Researcher: What is the target, and where does the binder sit on it?

Modeller: It is a ChrR-like cupin domain-containing protein from Micromonosporaceae, possibly just one domain of it. The site spans several strands and their neighbouring loops, one rich in proline. All structures and effects on binding here are computed, not measured.

Researcher: The target sequence is: MDRLTMLDSAEIDRLPWWPVPGCPGVAAKDLWSAGDQHDALISYRPGCCTPGRPHLTAHQHIWVVAGSAMIAGRTAAAGSYLHVPPRTAHPITAGPQGCLLLQIHRPLPHGGEHPPTLG

The starting design, a 94-residue minibinder, is: MLTELEKELLKVLLEVKKEEPELFKILAEALFEEFKKDKKIRKAYKKYLKTGDASEFLEKVIEKNGKVVYQYAKQFAYHNGIDLKEFRELAKKV

Computed backbone of the complex, before any changes:
Amino acid sequence: MDRLTMLDSAEIDRLPWWPVPGCPGVAAKDLWSAGDQHDALISYRPGCCTPGRPHLTAHQHIWVVAGSAMIAGRTAAAGSYLHVPPRTAHPITAGPQGCLLLQIHRPLPHGGEHPPTLG
Amino acid sequence: MLTELEKELLKVLLEVKKEEPELFKILAEALFEEFKKDKKIRKAYKKYLKTGDASEFLEKVIEKNGKVVYQYAKQFAYHNGIDLKEFRELAKKV
């Protein structure tokens, strides 16, 4: 049985930051995961970037919590939301004050799992 | 010795090396920077650089702290679009 998960700000502050390999100045803090689903905060120092290589089957939802970032040719300030469909490149470059993103990663099922969603 | 889950992690990382060798080099460097205070890991990393065989290096970092290795690999895969079936199956068990 799934349970409600809540983390207050102090609990979030105590979670570890993990470097993102290959992306200097970018770190991730895991908030929640279940299987291959993943919710994390991603911290960028000013001007730092991630390549945003396409995910084959995953949707990502990105909320800009603080600061700003250039995403898809647009500046996204705090409060901005982005949906990244599968097979979609989404390079991100943090603005001059850096940024903090909430990233929600939701892969579609694979293998012997259900076929595409029925309407 | 490695647990069954850690053996799966080792296999997944070797598959990353096989399928994405240039990206694997980036991951390996990050793992080395994390664990480089360990003398045995430094020796295994030098062997990997010389021979191209990462098996001993990966085994030693996983043995040292498999949870840290998994987290580095997870963040790496998410940000570089590495969608290996074996990785997804491992993620369901962790």

How do they meet?

Modeller: The binder's helix 5 runs from target W18 across V20, P21 and D30 to H38, H105 and R53. Helix 2 also rests on target P21, while helix 6 reaches target G35 and H110.

Researcher: What does Y72F/R88Y do to the binder?

Modeller: Predicted affinity is about the same, so the starting design remains the incumbent. In helix 5, F72 keeps target P19 and P21 but leaves W18. In helix 6, Y88 trades packing on target H110 for packing on D36 and a hydrogen bond to H105.

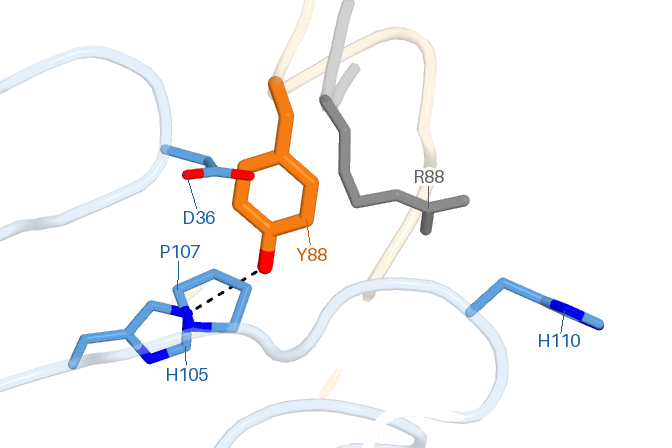
R88Y near target D36, H105 and H110, with the old side chain gray, the new one orange and target residues blue. Here and below, any dashes link polar atoms that lie close in one sampled model; some don't hold up in repeat predictions, and the text doesn't count them.

Researcher: And A30E/Y78H?

Modeller: Predicted affinity is lower, and the variant has no reliable placement. Originally, A30 in helix 2 touches target P21, and Y78 in helix 5 lies against target H38 and H105. A charge beside the nonpolar proline may be costly, but either substitution could be responsible.

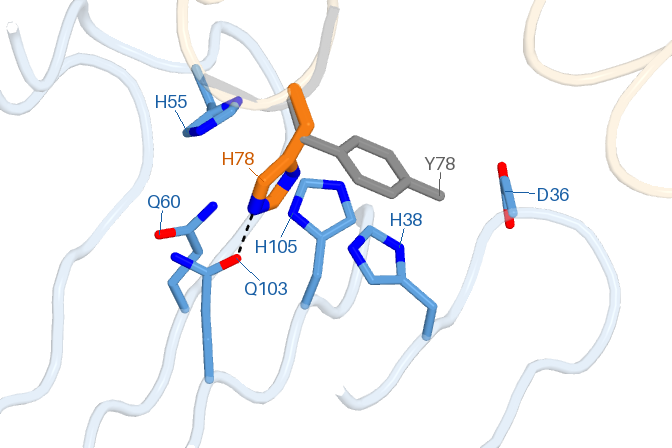
Y78H with target H38, H55 and H105.

Researcher: How about G81D/A91F?

Modeller: There is little change in predicted affinity. In the loop after helix 5, G81 only grazes the target, whereas D81 packs on target R53 and P54 and hydrogen-bonds to H55. However, binder Y78 loses its backbone bond to H55, perhaps cancelling the gain. Position 91, in helix 6, stays peripheral.

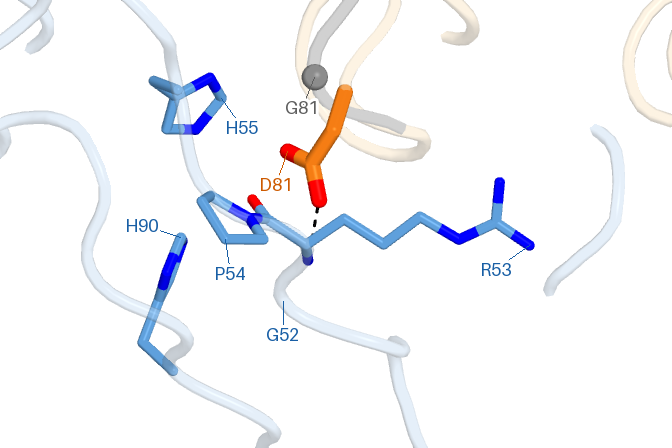
G81D with target R53, P54 and H55.

Researcher: What happens with Q75F/A91V?

Modeller: This variant has lower predicted affinity. In helix 5, F75 packs on target W18, A28, D30 and A40, but cannot make glutamine's hydrogen bond to D30. Covering a carboxylate with a nonpolar ring plausibly hurts. V91 picks up target D36, while binder D83 loses its bond to target L56 and binder K92 leaves G35.

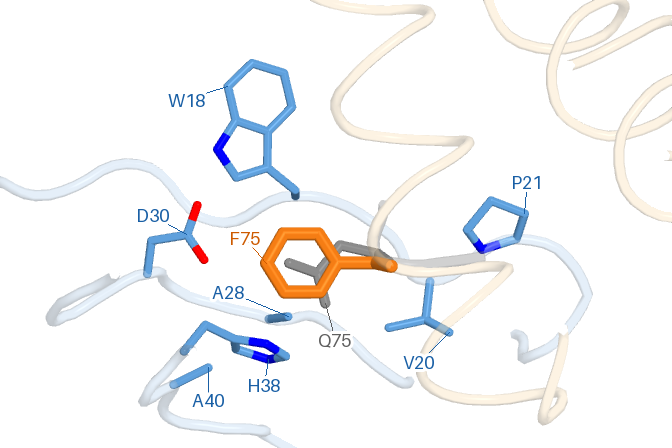
Q75F with target W18, A28, D30 and A40.

Researcher: And Y72F/N80Y?

Modeller: Predicted affinity is far higher, making this the incumbent. N80, in helix 5, offers just a hydrogen bond to target R53. Y80 packs on target C23, P51 and R53, bonds to the backbone of P21, and holds R53 through its own backbone. F72 behaves as before, so the ring bridging two target loops is the likelier cause.

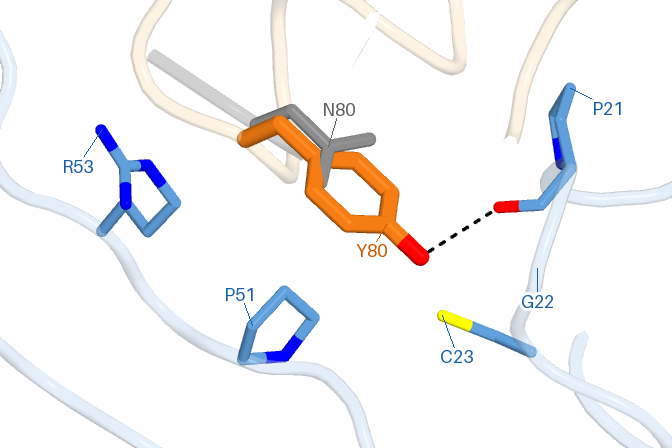
N80Y with target P21, C23, P51 and R53.

Researcher: What about E20K/G81K?

Modeller: Predicted affinity is far lower, with no dependable docking arrangement. Both binder loop positions lie at the edge of target R53 in the incumbent. Lysines there might repel that arginine, though their separate effects are unknown.

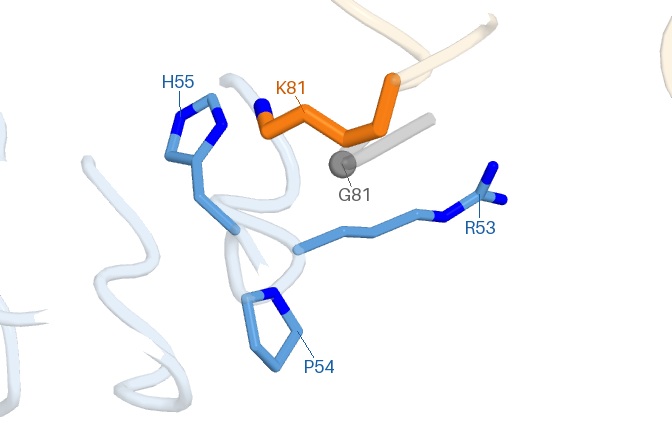
G81K with target R53, P54 and H55.

Researcher: How does Q71Y/F72W/D83R fare?

Modeller: It is far lower in predicted affinity, and its position on the target is uncertain. In the incumbent, Q71 of helix 5 touches target W18, F72 covers P19 and P21, and loop residue D83 hydrogen-bonds to target H55 and L56. Larger rings could crowd the site, and arginine cannot accept hydrogen bonds as aspartate does.

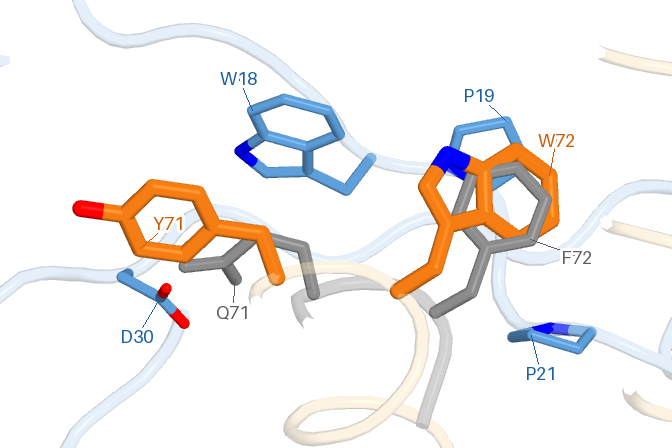
F72W and Q71Y with target W18, P19 and P21.

Researcher: And Y78S/H79F, both in helix 5?

Modeller: Predicted affinity comes out lower. S78 gains hydrogen bonds to target Q60 and Q103 but gives up packing on H38 and H105. F79 touches target V20, I42 and T50, just as histidine does. I suspect the lost bulk at 78, although binder L23 also leaves target R53 and binder R88 shifts.

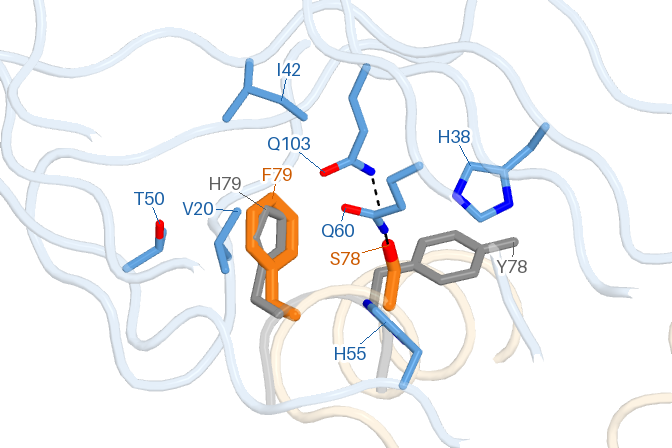
H79F and Y78S with target V20, H38, I42, Q60 and Q103.

Researcher: What does Y78L/G81A give?

Modeller: Higher predicted affinity, and a new incumbent. L78 retains the packing on target H38 and H105 and the backbone bond to H55, so a ring seems unnecessary. A81 settles against target R53 and H55, which glycine only brushes, and may stiffen the loop. Binder Y80 also gains a bond to the backbone of target G22. The credit cannot be divided.

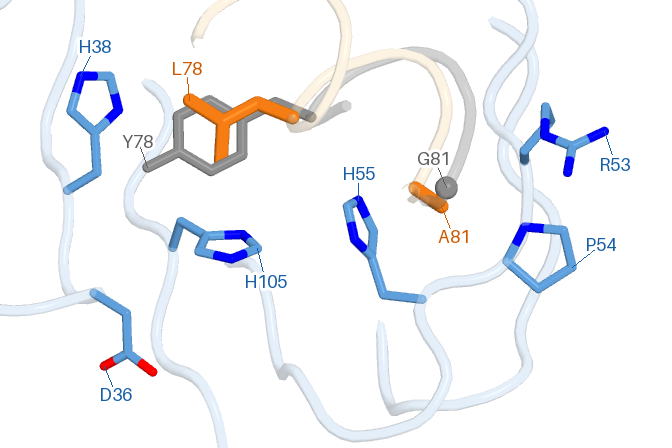
Y78L and G81A with target H38, R53, H55 and H105.

Researcher: What about L27A/A30L in helix 2?

Modeller: Predicted affinity ends up far lower. A27 no longer reaches target P21, while L30 presses on P21 and G22. Binder F72 leaves target P19, and binder Q75 and Y80 lose their bonds to D30 and G22, respectively. Moving the bulk along the helix appears to unsettle the wider fit.

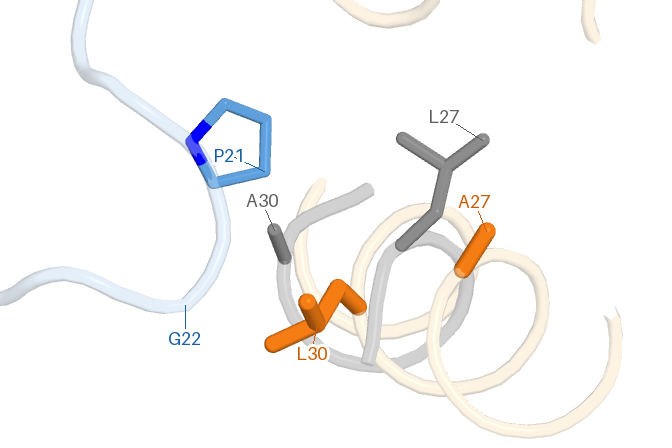
A30L and L27A with target P21 and G22.

Researcher: And Q71M/Y80F/E89D?

Modeller: Predicted affinity is essentially unchanged, so the incumbent stands. M71 still touches target W18, and position 89, in helix 6, makes no lasting contact either way. F80 loses the hydroxyl's bonds to target P21 and G22 but keeps the packing on C23, P51 and R53. That suggests the ring matters more than the hydroxyl.

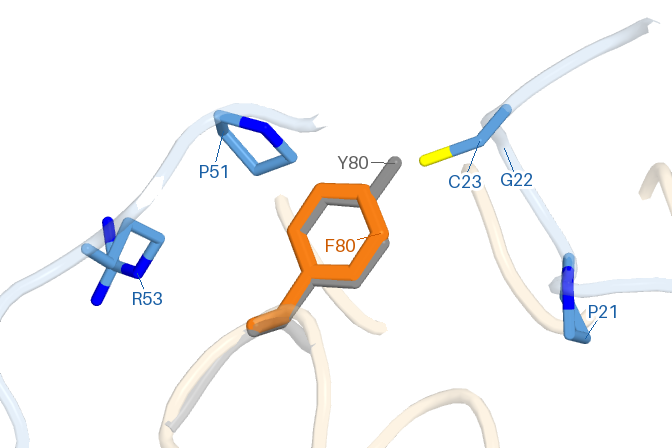
Y80F with target P21, G22, C23, P51 and R53.

Researcher: How about L78H/E89Q?

Modeller: Predicted affinity stays roughly level, and neither substitution is kept. H78 preserves leucine's contacts and adds a hydrogen bond to target Q103, while Q89 stays clear of the target. Binder K74 loses its packing on target H38, and binder R88 its bond to H110. Histidine's acceptability here casts suspicion on A30E in the earlier pair, though the background differs.

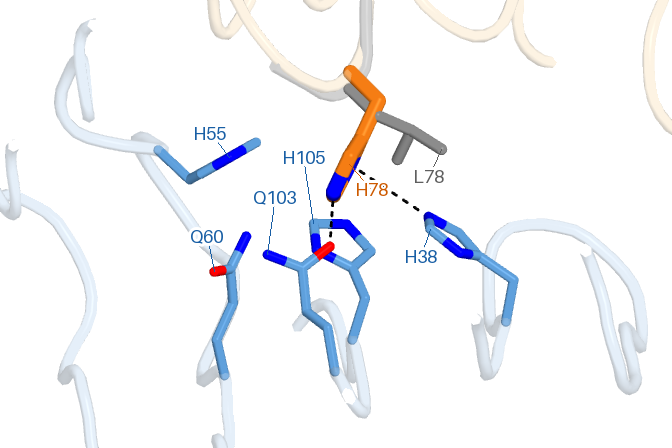
L78H with target H38, Q103 and H105.

Researcher: What happens with F72Y/F76L/H79N?

Modeller: The predicted affinity is much lower. Y72 keeps the incumbent's contacts, but N79 holds only target V20, losing I42. L76, also in helix 5, still touches target P21, yet binder I26 replaces L27 against that proline, and binder Y80 loses its bond to target G22. The smaller side chains may fill this nonpolar patch poorly.

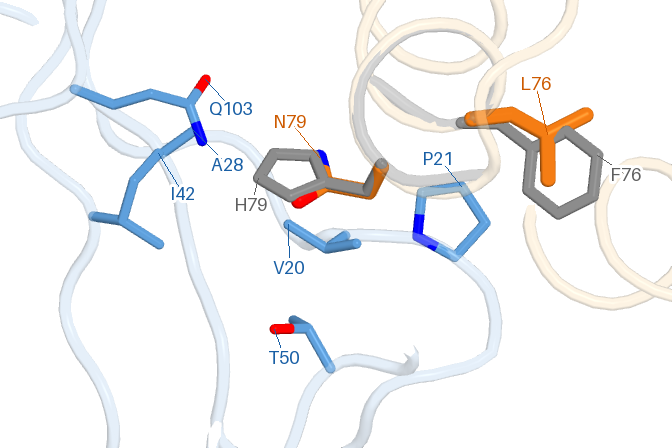
H79N and F76L with target V20, P21 and I42.

Researcher: And V68N/F76L?

Modeller: Again, predicted affinity is far lower. N68, in helix 5, still meets target W18, but puts a polar amide against its ring. L76 stays on target P21, with the same switch from binder L27 to I26. That recurrence points toward F76L without clearing V68N.

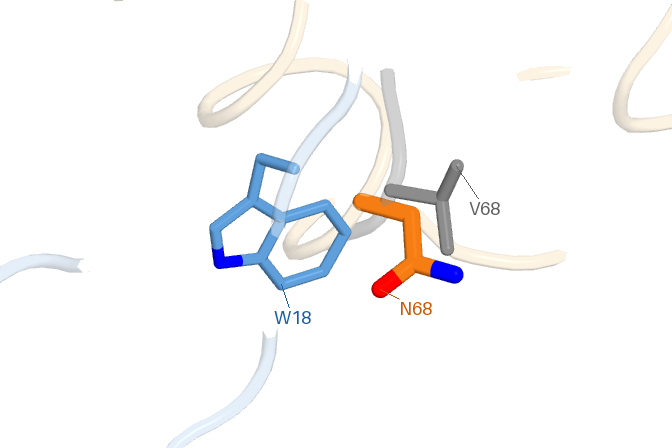
V68N with target W18.

Researcher: What about A30L/A81D/R88D?

Modeller: This gives far lower predicted affinity and no trustworthy bound geometry. In the incumbent, A30 touches target P21, A81 touches R53 and H55, and R88 bonds to H110. Aspartate at 81 is tolerated in an earlier variant, so crowding by L30 or the charge reversal at 88 seems more suspect.

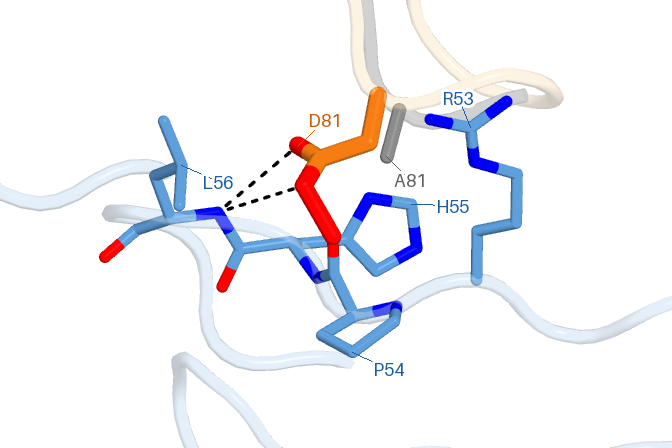
A81D with target R53, P54, H55 and L56.

Researcher: How does F72Y/L78Q/Y80N compare?

Modeller: Its predicted affinity is far lower. Y72 keeps the same partners, but Q78 retains only target H38, losing H105 and H55. N80 is left with a hydrogen bond to target R53 in place of the ring's broad packing. This fits the importance of an aromatic at 80, though Q78 may contribute.

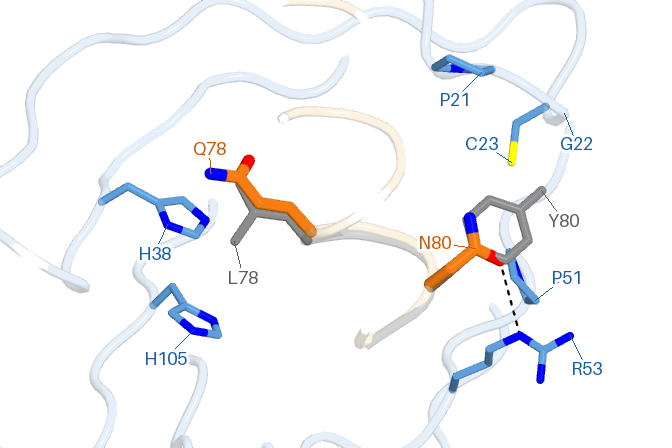
Y80N and L78Q with target P21, C23, H38, R53 and H105.

Researcher: And I26R/A30W?

Modeller: Much lower predicted affinity results. R26, in helix 2, is as marginal to the interface as isoleucine. W30 reaches target P19 as well as P21, but binder Y80 loses its packing on target R53. The large ring may wedge the binder out of position.

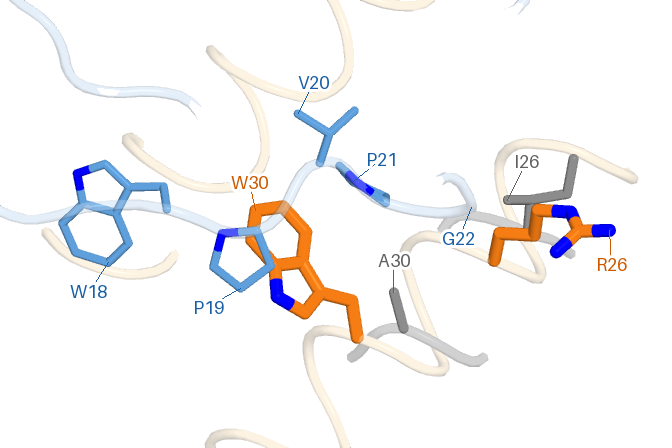
A30W and I26R with target P19, P21 and G22.

Researcher: What does K36E/G66A/A77I do?

Modeller: Predicted affinity is higher, so this becomes the incumbent. The contacts don't explain it: neither loop position 36 nor helix 5 positions 66 and 77 touch the target steadily, before or after, and binder L78 loses its backbone bond to target H55. Alanine might steady the helix, and isoleucine might improve internal packing, but that is conjecture.

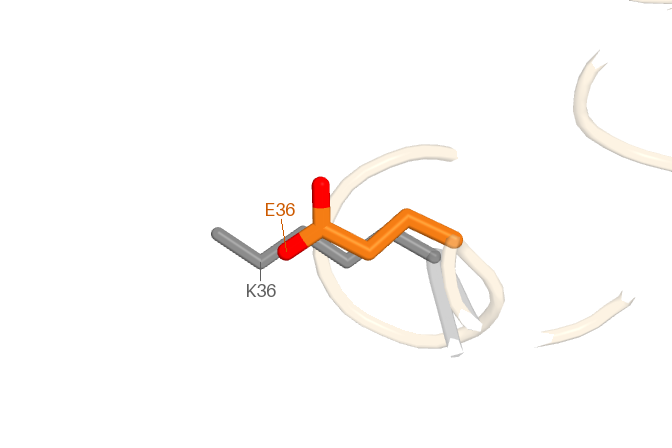
K36E, with no target residue close enough to be drawn.

Researcher: Which design is best overall?

Modeller: That one, carrying K36E/G66A/Y72F/A77I/Y78L/N80Y/G81A. Its predicted affinity is far higher than the starting design's, and its interface is modelled with confidence.

Its sequence is: MLTELEKELLKVLLEVKKEEPELFKILAEALFEEFEKDKKIRKAYKKYLKTGDASEFLEKVIEKNAKVVYQFAKQFILHYAIDLKEFRELAKKV

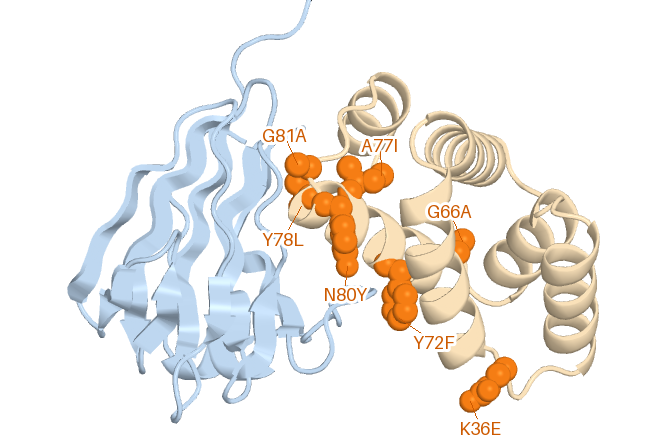
The whole final complex, with the target pale blue, the binder pale orange and side chains that differ from the start as orange spheres.

Researcher: So what does this target want from a binder?

Modeller: The predictions favor an aromatic ring at binder position 80, either tyrosine or phenylalanine, against target C23, P51 and R53. They also favor close nonpolar packing around target P21, from binder L27, F72, F76 and a small A30. Binder V68 covers target W18, and binder H79 covers V20 and I42.

At binder position 78, leucine or histidine suits target H38 and H105, with alanine at 81 fitting against R53 and H55. The charged target residues have polar partners in the final model: D30 pairs with binder K74 and Q75, and R53 forms a salt bridge with binder E20.

The predictions disfavor variants that enlarge binder position 30, shrink 27 or 76, put serine or glutamine at 78, remove the ring at 80, cover target D30 with phenylalanine, or bring lysines near target R53. Because every variant combines substitutions, these individual preferences remain inferences.